Ranking nanobody variants against an HPt domain-containing protein

The target is an HPt domain-containing protein from Cyclobacteriaceae.

Target sequence: MYKQIKPDMIFHYFDQDIELINEILELVMDLNIQDLKQLMPLYDLGEIAAIKQKFHKSKPVFGFLGASGVNQHIEKIEEDIQNKFPIHHNELLVLLDELETDLQDFLKKTMDKKDLS

Starting nanobody sequence: EVQLVESGGGVVQPGGSLRLSCAASGFTFHLSVMYWYRQAAGIERELIASIYVGRFTSYVDSVKGRFTISRDNSENTMYLQMNSLRAEDTGLYYCAAESVLSRLRSDEPEYWGQGTLVTVSS

The predicted pose of the binder on its target:
Amino acid sequence: MYKQIKPDMIFHYFDQDIELINEILELVMDLNIQDLKQLMPLYDLGEIAAIKQKFHKSKPVFGFLGASGVNQHIEKIEEDIQNKFPIHHNELLVLLDELETDLQDFLKKTMDKKDLS
Amino acid sequence: EVQLVESGGGVVQPGGSLRLSCAASGFTFHLSVMYWYRQAAGIERELIASIYVGRFTSYVDSVKGRFTISRDNSENTMYLQMNSLRAEDTGLYYCAAESVLSRLRSDEPEYWGQGTLVTVSS
Repeated sequence: MYKQIKPDMIFHYFDQDIELINEILELVMDLNIQDLKQLMPLYDLGEIAAIKQKFHKSKPVFGFLGASGVNQHIEKIEEDIQNKFPIHHNELLVLLDELETDLQDFLKKTMDKKDLS
Repeated sequence: EVQLVESGGGVVQPGGSLRLSCAASGFTFHLSVMYWYRQAAGIERELIASIYVGRFTSYVDSVKGRFTISRDNSENTMYLQMNSLRAEDTGLYYCAAESVLSRLRSDEPEYWGQGTLVTVSS
């Protein structure tokens, strides 16, 4: 059903707290995912340390979501950002789009259940 | 109120070991991100290890393989096991924490301890 997230892990880590989960996922989409979609300008300026900081901030959050595939790809780039980023950046964007779609679908389902109650 | 209290610092010879503890209260510990920072004299505080919800960990290269961060959610306590200590590990070690939500909104931890001193010398 989902390509990148693992709902069972999300529910487990956050004690089934739907309101907290929804707030976390909205922040992930609004902040973390958007930061990682905007890395090319940083790379063009040679801001390799800034890219590493964005990855460091995002990986634990994607870990909470069960998004190990996205994290594995980030780690591949982190091995040598200078040389690996231009090779792997487009695939990262695809994985981030898949992650964002998963989060949108998950939020829609959790909001629909709350409305029915 | 939130409190973070470090302990376990001391004087040790090169090659020795120490275990630091951080006792936490006043927040939901198992939903927090916990950190160890260290500060040598005249240098900015540096993040050295992190432990997240689900026990995901991260280390800076200089301590990887030598230091192990861990947490005990039932005791509201985080630990740092430091092995193979070197003179350059000397410094003041701080525990830090934040909620997951704060982590998403901020670049700095919300809460800090007072620090515990580690001295590595002959």

Every structure here is a computed model of the two proteins together, and every binding outcome is a prediction drawn from those models, not a measurement.

What does G54I do in the binder's CDR2, counting residues sequentially along the chain and not by an antibody scheme? The starting design, our baseline, cannot be placed reliably on the target, so Gly54 has no known partners. The modelled interface deteriorates. The placement stays uncertain, and we can only suppose that a branched side chain takes away room or backbone freedom that glycine allows.

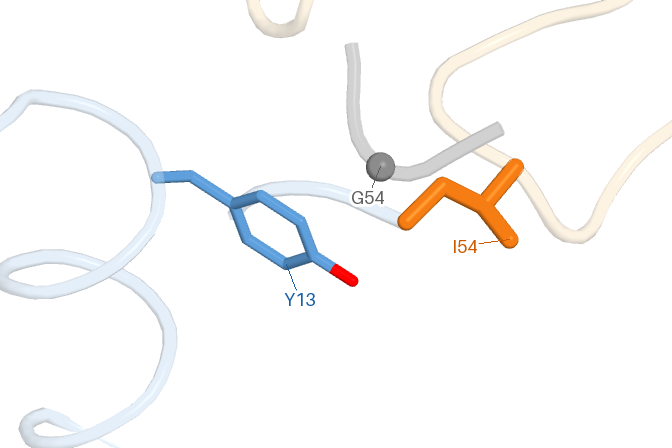
G54I is shown near target Tyr13, with the old residue in gray, the new one in orange and the target's residues in blue. Only one of the repeated predictions is pictured each time, with dashes for its possible hydrogen bonds; only those that persist from model to model count as bonds in the text.

Can CDR3 trade a positive charge for a hydrophobic side chain, as in R105L? We cannot yet say what binder Arg105 touches. The swap is computed to be unfavorable. Arginine's charge or reach may matter, but the variant offers no dependable contacts to confirm that.

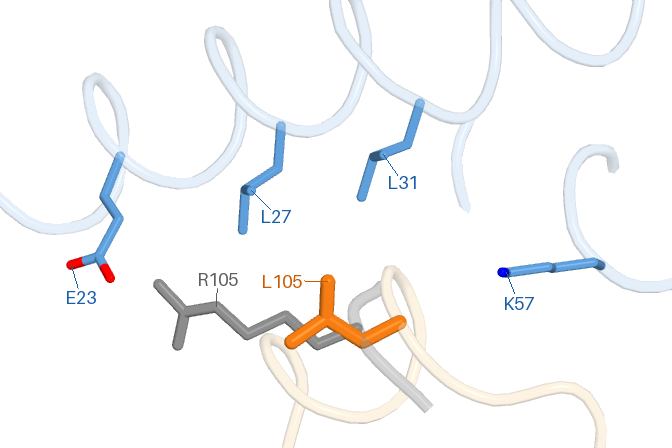
R105L is shown with target Glu23, Leu27, Leu31 and Lys57.

What about the opposite kind of swap in the same loop, L101K? The partners of binder Leu101 are likewise unresolved. The modelled interface is about as good as before, and the baseline keeps leucine. Lys101 does settle against target Leu27 and Leu31, plausibly through the hydrocarbon part of its side chain, but these contacts bring no predicted advantage.

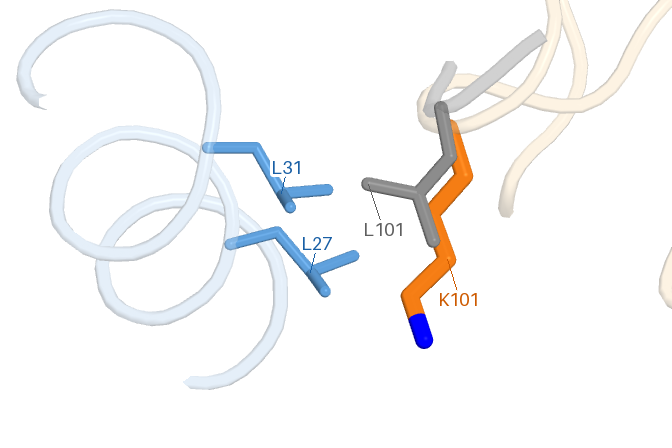
L101K is shown by target Leu27 and Leu31, with the old binder laid onto the new pose.

How does Y52L fare, replacing an aromatic ring in CDR2 with a smaller aliphatic group? Binder Tyr52 has no assignable contacts in this baseline. This step is computed to be unfavorable. The broad face of the ring may be useful, although the variant's position is too uncertain to show why.

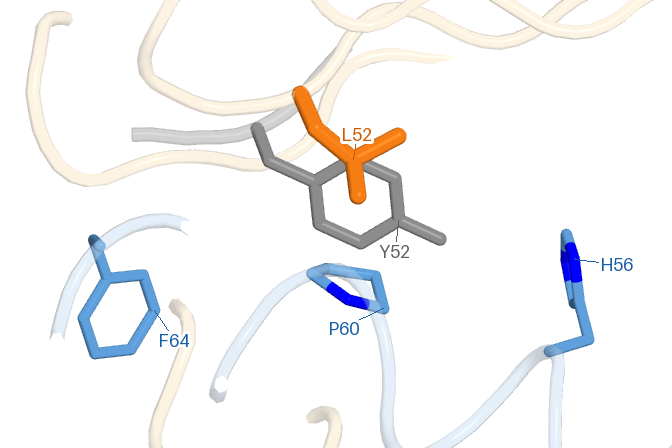
Y52L is shown with target His56, Pro60 and Phe64.

What happens when F56R puts a charge in place of another CDR2 ring? Where binder Phe56 rests is unclear. The modelled interface deteriorates, again without a settled arrangement. One reading is that a flexible, charged chain is a poor substitute for a flat, nonpolar surface here.

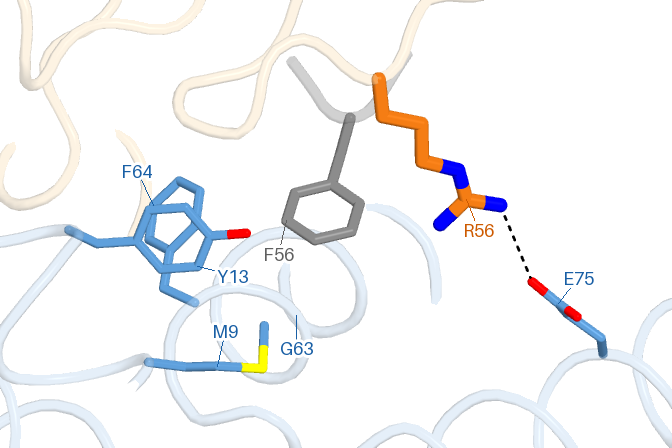
F56R is shown among target Met9, Tyr13, Gly63, Phe64 and Glu75.

Would binder position 54 take a long, unbranched side chain, as in G54K? Gly54 still has no defined neighbors on the target. The swap is computed to be unfavorable and leaves the docking unresolved. Since both isoleucine and lysine lose ground, the likely difficulty is added bulk or lost flexibility more than polarity.

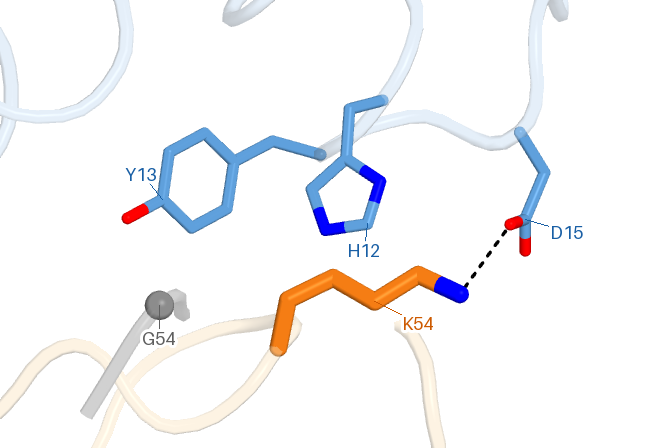
G54K is shown near target His12, Tyr13 and Asp15.

What follows from V100D, which brings an acid into CDR3? No contacts can be trusted for binder Val100 at this point. The modelled interface is essentially unchanged, and valine stays. With neither design firmly placed, the tie says little about which chemistry this position prefers.

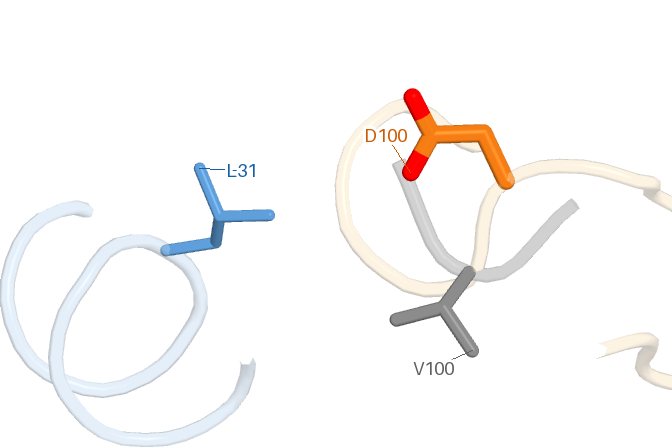
V100D is shown near target Leu31, with the old binder superimposed on the new pose.

Does one carbon matter when L31V shortens a side chain in CDR1? The surroundings of the binder's Leu31 are undetermined. The modelled interface deteriorates. Valine may lack the reach of leucine, but there is no reliable complex in which to check.

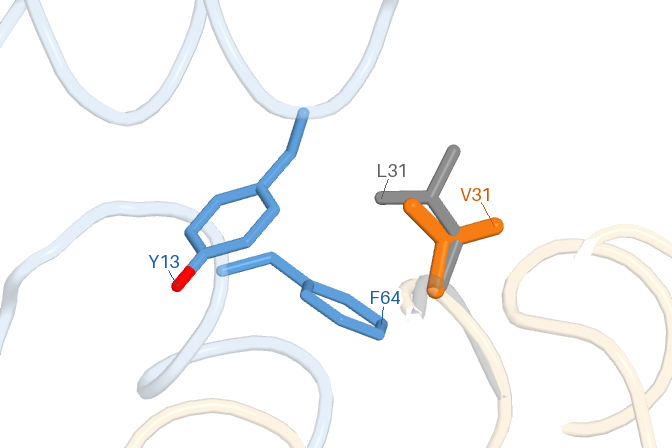
The binder's L31V is shown with target Tyr13 and Phe64, the old binder laid onto the new pose.

And if D107Y exchanges a CDR3 acid for an aromatic ring? Binder Asp107 has no established partner so far. The step is computed to be roughly neutral, so aspartate remains. The variant is also poorly located on the target, leaving no contacts to explain the result.

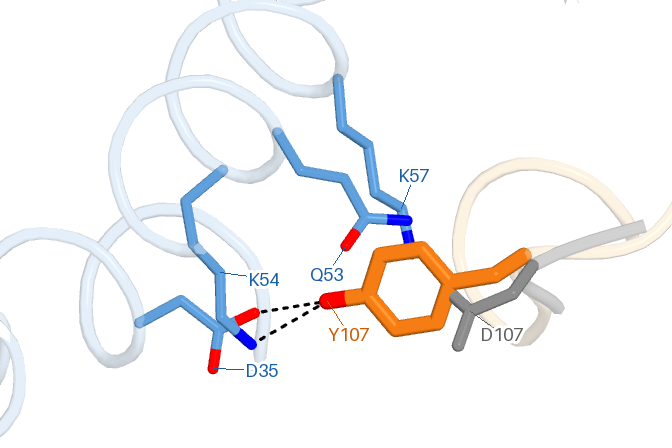
D107Y is shown with target Asp35, Gln53, Lys54 and Lys57.

What does a single added hydroxyl do in F56Y? Binder Phe56, in CDR2, still has no contacts we can rely on. The modelled interface improves, and F56Y enters the baseline. The nanobody now takes a defined position, with Tyr56 lying against target Lys59 and Pro60. Aromatic rings sit well on proline and on the stem of lysine, and the hydroxyl probably suits the polar surroundings of the lysine tip.

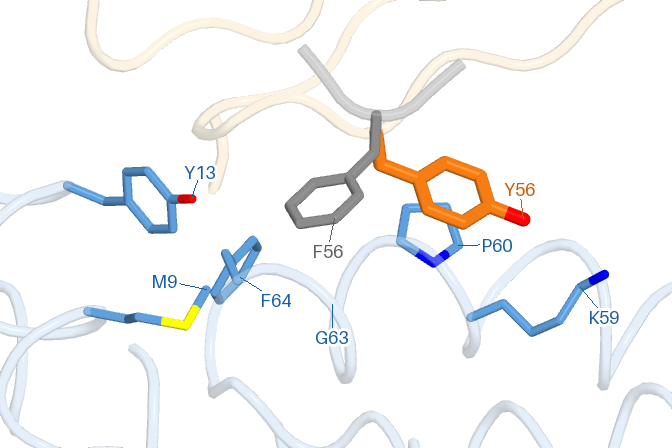
F56Y is shown with target Tyr13, Lys59, Pro60 and their neighbors.

How does this new baseline respond to G54R? Binder Gly54 only grazes target Tyr13. The modelled interface deteriorates sharply, and the defined placement is lost. Isoleucine, lysine and arginine have all done worse than glycine, which suggests that this part of CDR2 needs either very little bulk or a backbone shape that glycine adopts easily.

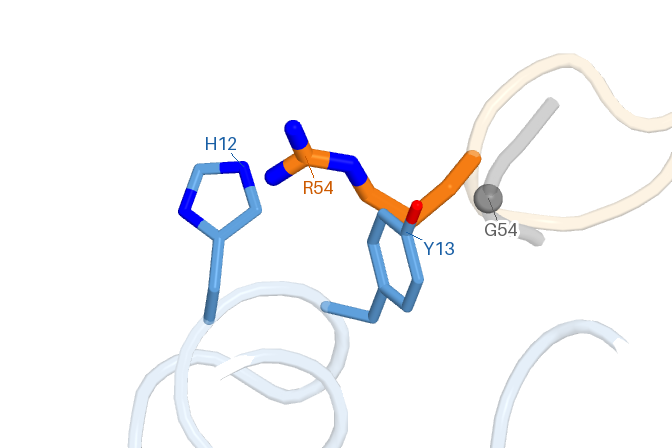
G54R is shown by target His12 and Tyr13, with the variant laid onto the earlier design's pose.

Can an aliphatic side chain stand in for the ring, as in Y56I? Binder Tyr56 rests on target Lys59 and Pro60. The swap is computed to be strongly unfavorable. The nanobody no longer docks convincingly, so hydrophobicity alone seems insufficient, perhaps because isoleucine cannot offer the proline a flat face.

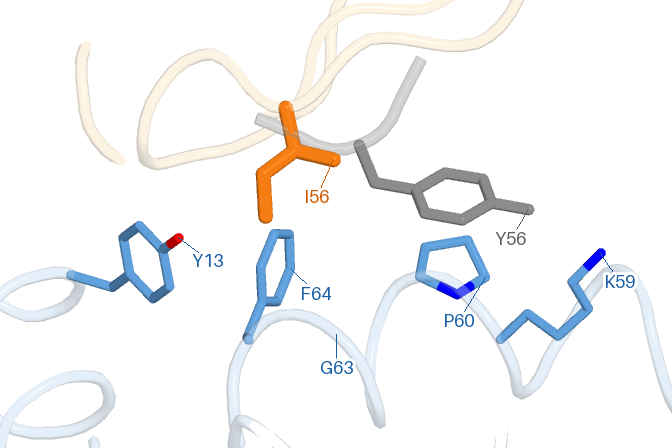
Y56I is shown with target Tyr13, Lys59, Pro60, Gly63 and Phe64.

What about an acid at the same place, Y56D? The binder's tyrosine touches both Pro60 and the positively charged Lys59 of the target. The modelled interface deteriorates greatly, and no stable placement emerges. Aspartate could in principle pair with lysine, but it is short and gives up the ring. Taken together, the variants at position 56 point to a need for an aromatic side chain.

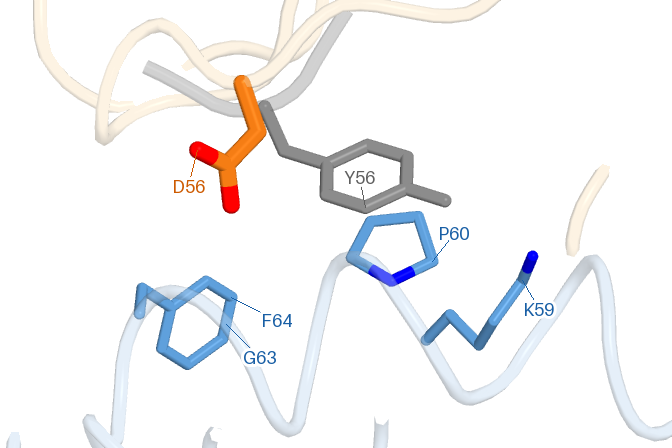
Y56D is shown with target Lys59, Pro60, Gly63 and Phe64, the variant superimposed on the earlier design's pose.

What happens if R105G removes a CDR3 side chain altogether? In the current baseline, binder Arg105 forms a salt bridge with target Glu23 and leans on target Leu27. The step is computed to be unfavorable. The nanobody shifts, leaving Gly105 just brushing target Gln53. Binder Val53 gains contact with target Ile24, and binder Tyr56 picks up target Tyr13 and Gly63 while leaving Lys59. In CDR1, His30 loses its hydrogen bond to target Asp15, and Leu31 comes away from target Phe14. Arginine thus appears to help hold the whole binder in register, and the new packing seems not to repay the losses.

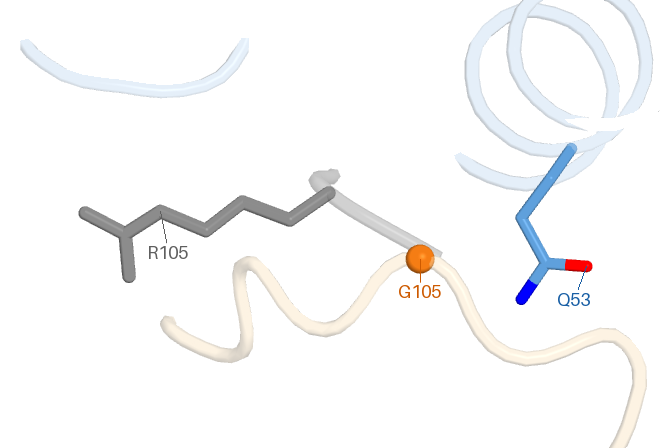
R105G is shown near target Gln53, with the old binder laid onto the new pose.

How does R105L fare now that the binder carries Tyr56? Arg105 has both a charged partner on the target, Glu23, and a nonpolar one, Leu27. The modelled interface deteriorates severely, with no trustworthy placement left. Leucine might suit Leu27 but, like glycine, cannot pair with Glu23, so the salt bridge is the likely common loss. The contacts do not explain why leucine costs more than glycine.

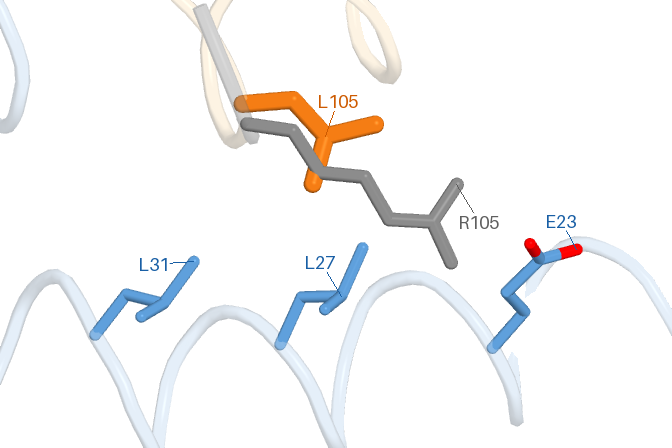
R105L is shown with target Glu23, Leu27 and Leu31.

What is the effect of dropping a hydroxyl next door, with S106A? Binder Ser106 makes only glancing contact with target Lys57. The swap is computed to be unfavorable, and the docking becomes uncertain. So light a contact hardly accounts for this; the serine may help shape CDR3 itself.

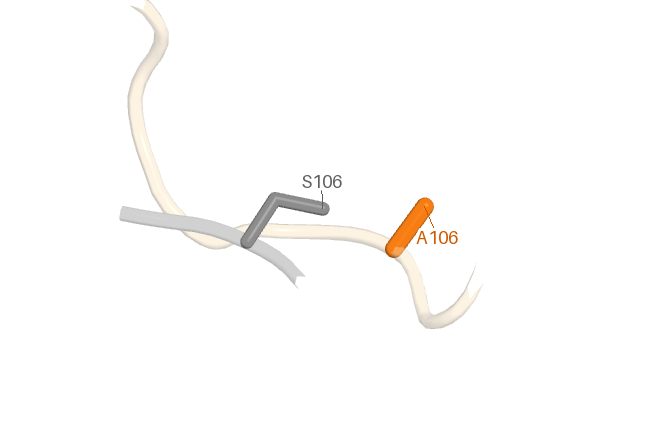
S106A is shown with the variant laid onto the earlier design's pose and no target residue near enough to draw.

What does a much larger hydrophobic side chain do in V100W? Binder Val100, in CDR3, nestles against target Ile24 and Phe64. The result is computed to be highly unfavorable. The nanobody loses its defined position, probably because tryptophan is too large for the space that valine occupies. The earlier tie with aspartate, which is close to valine in size, fits a limit on bulk, though it comes from an uncertain complex.

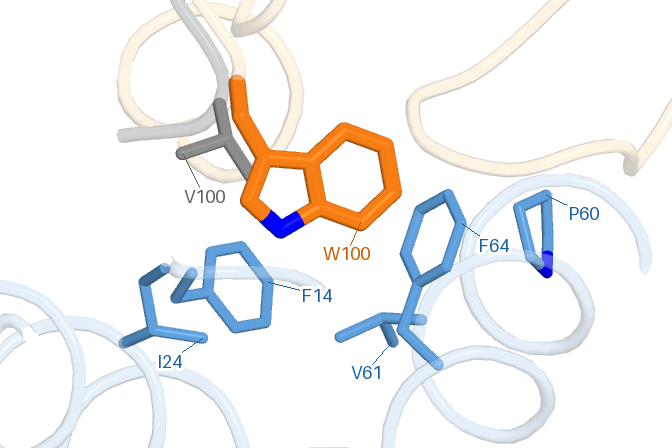
V100W is shown among target Phe14, Ile24, Pro60, Val61 and Phe64.

What comes of R55G, which puts two glycines side by side in CDR2? Binder Arg55 scarcely reaches target Tyr13. The modelled interface improves greatly, and R55G joins F56Y in the baseline. Gly55 makes no consistent contact with the target, so direct contacts do not explain the gain. Glycine may let the loop turn more comfortably, or the swap may remove a bulky charge that contributes little.

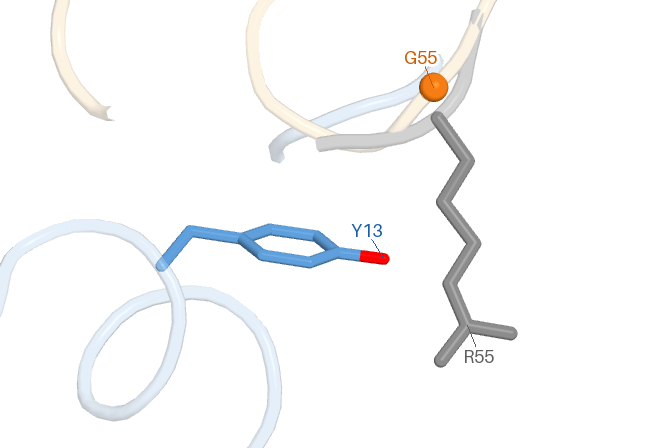
R55G is shown near target Tyr13.

How does tryptophan fare at another CDR3 position, in R103W? Binder Arg103 lies close to target Lys57, which is also positively charged. The step is computed to be strongly favorable and is carried forward. Trp103 makes a backbone hydrogen bond with target Lys57 and spreads over Lys57, Pro60 and Val61. Elsewhere, binder Val100 loses contact with target Ile24, and binder Leu104 with target Val61. Relief of charge repulsion and the broad new packing probably outweigh those losses, although this one swap cannot separate the two effects.

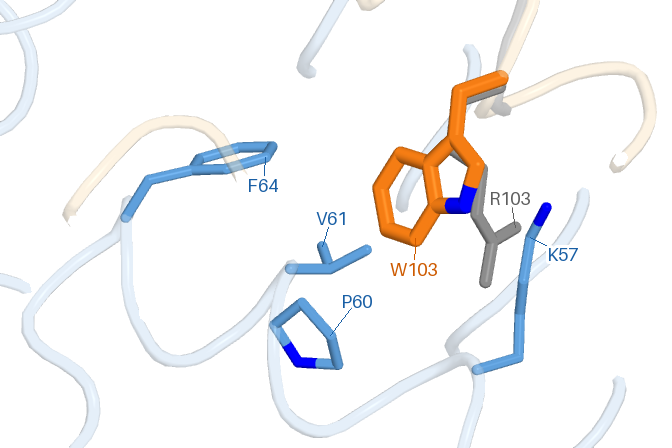
R103W is shown with target Lys57, Pro60, Val61 and Phe64.

The best design overall is R55G+F56Y+R103W. Its modelled interface improves greatly on that of the start and is predicted with confidence.

Final nanobody sequence: EVQLVESGGGVVQPGGSLRLSCAASGFTFHLSVMYWYRQAAGIERELIASIYVGGYTSYVDSVKGRFTISRDNSENTMYLQMNSLRAEDTGLYYCAAESVLSWLRSDEPEYWGQGTLVTVSS

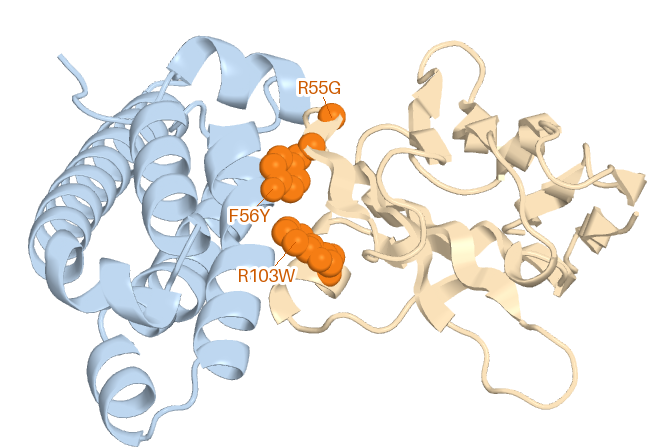
The whole final complex is shown with the target in pale blue, the binder in pale orange and the side chains that differ from the start as orange spheres.

What, then, does this target want from a binder? The predictions favor nonpolar coverage of its largely helical surface, with aromatic rings gathered around target Pro60. Binder Tyr52, Tyr56 and Trp103 all rest on that proline, and in the final model Tyr56 also hydrogen bonds to target Lys59. Aliphatic side chains cover the adjoining surface: binder Leu31 meets target Phe14 and Leu20, Val53 meets target Tyr13, Phe14 and Phe64, and Val100 meets target Phe64. Binder Leu101 lies on target Leu20, Glu23 and Ile24, and binder Leu104 on target Ile24 and Leu27.

The predictions also favor matched polar partners, most clearly binder Arg105 with target Glu23. Binder His30 hydrogen bonds to target Asp15, and binder Asp107 forms a salt bridge with target Lys57, though no step shows either to be required. At binder positions 54 and 55, glycine is the best of the residues tried. The changes to avoid, on these predictions, are bulk at 54 or 100, loss of the rings at 52 and 56, a shorter side chain at 31, removal of Arg105 or the Ser106 hydroxyl, and a positive charge at 103 beside the target's Lys57.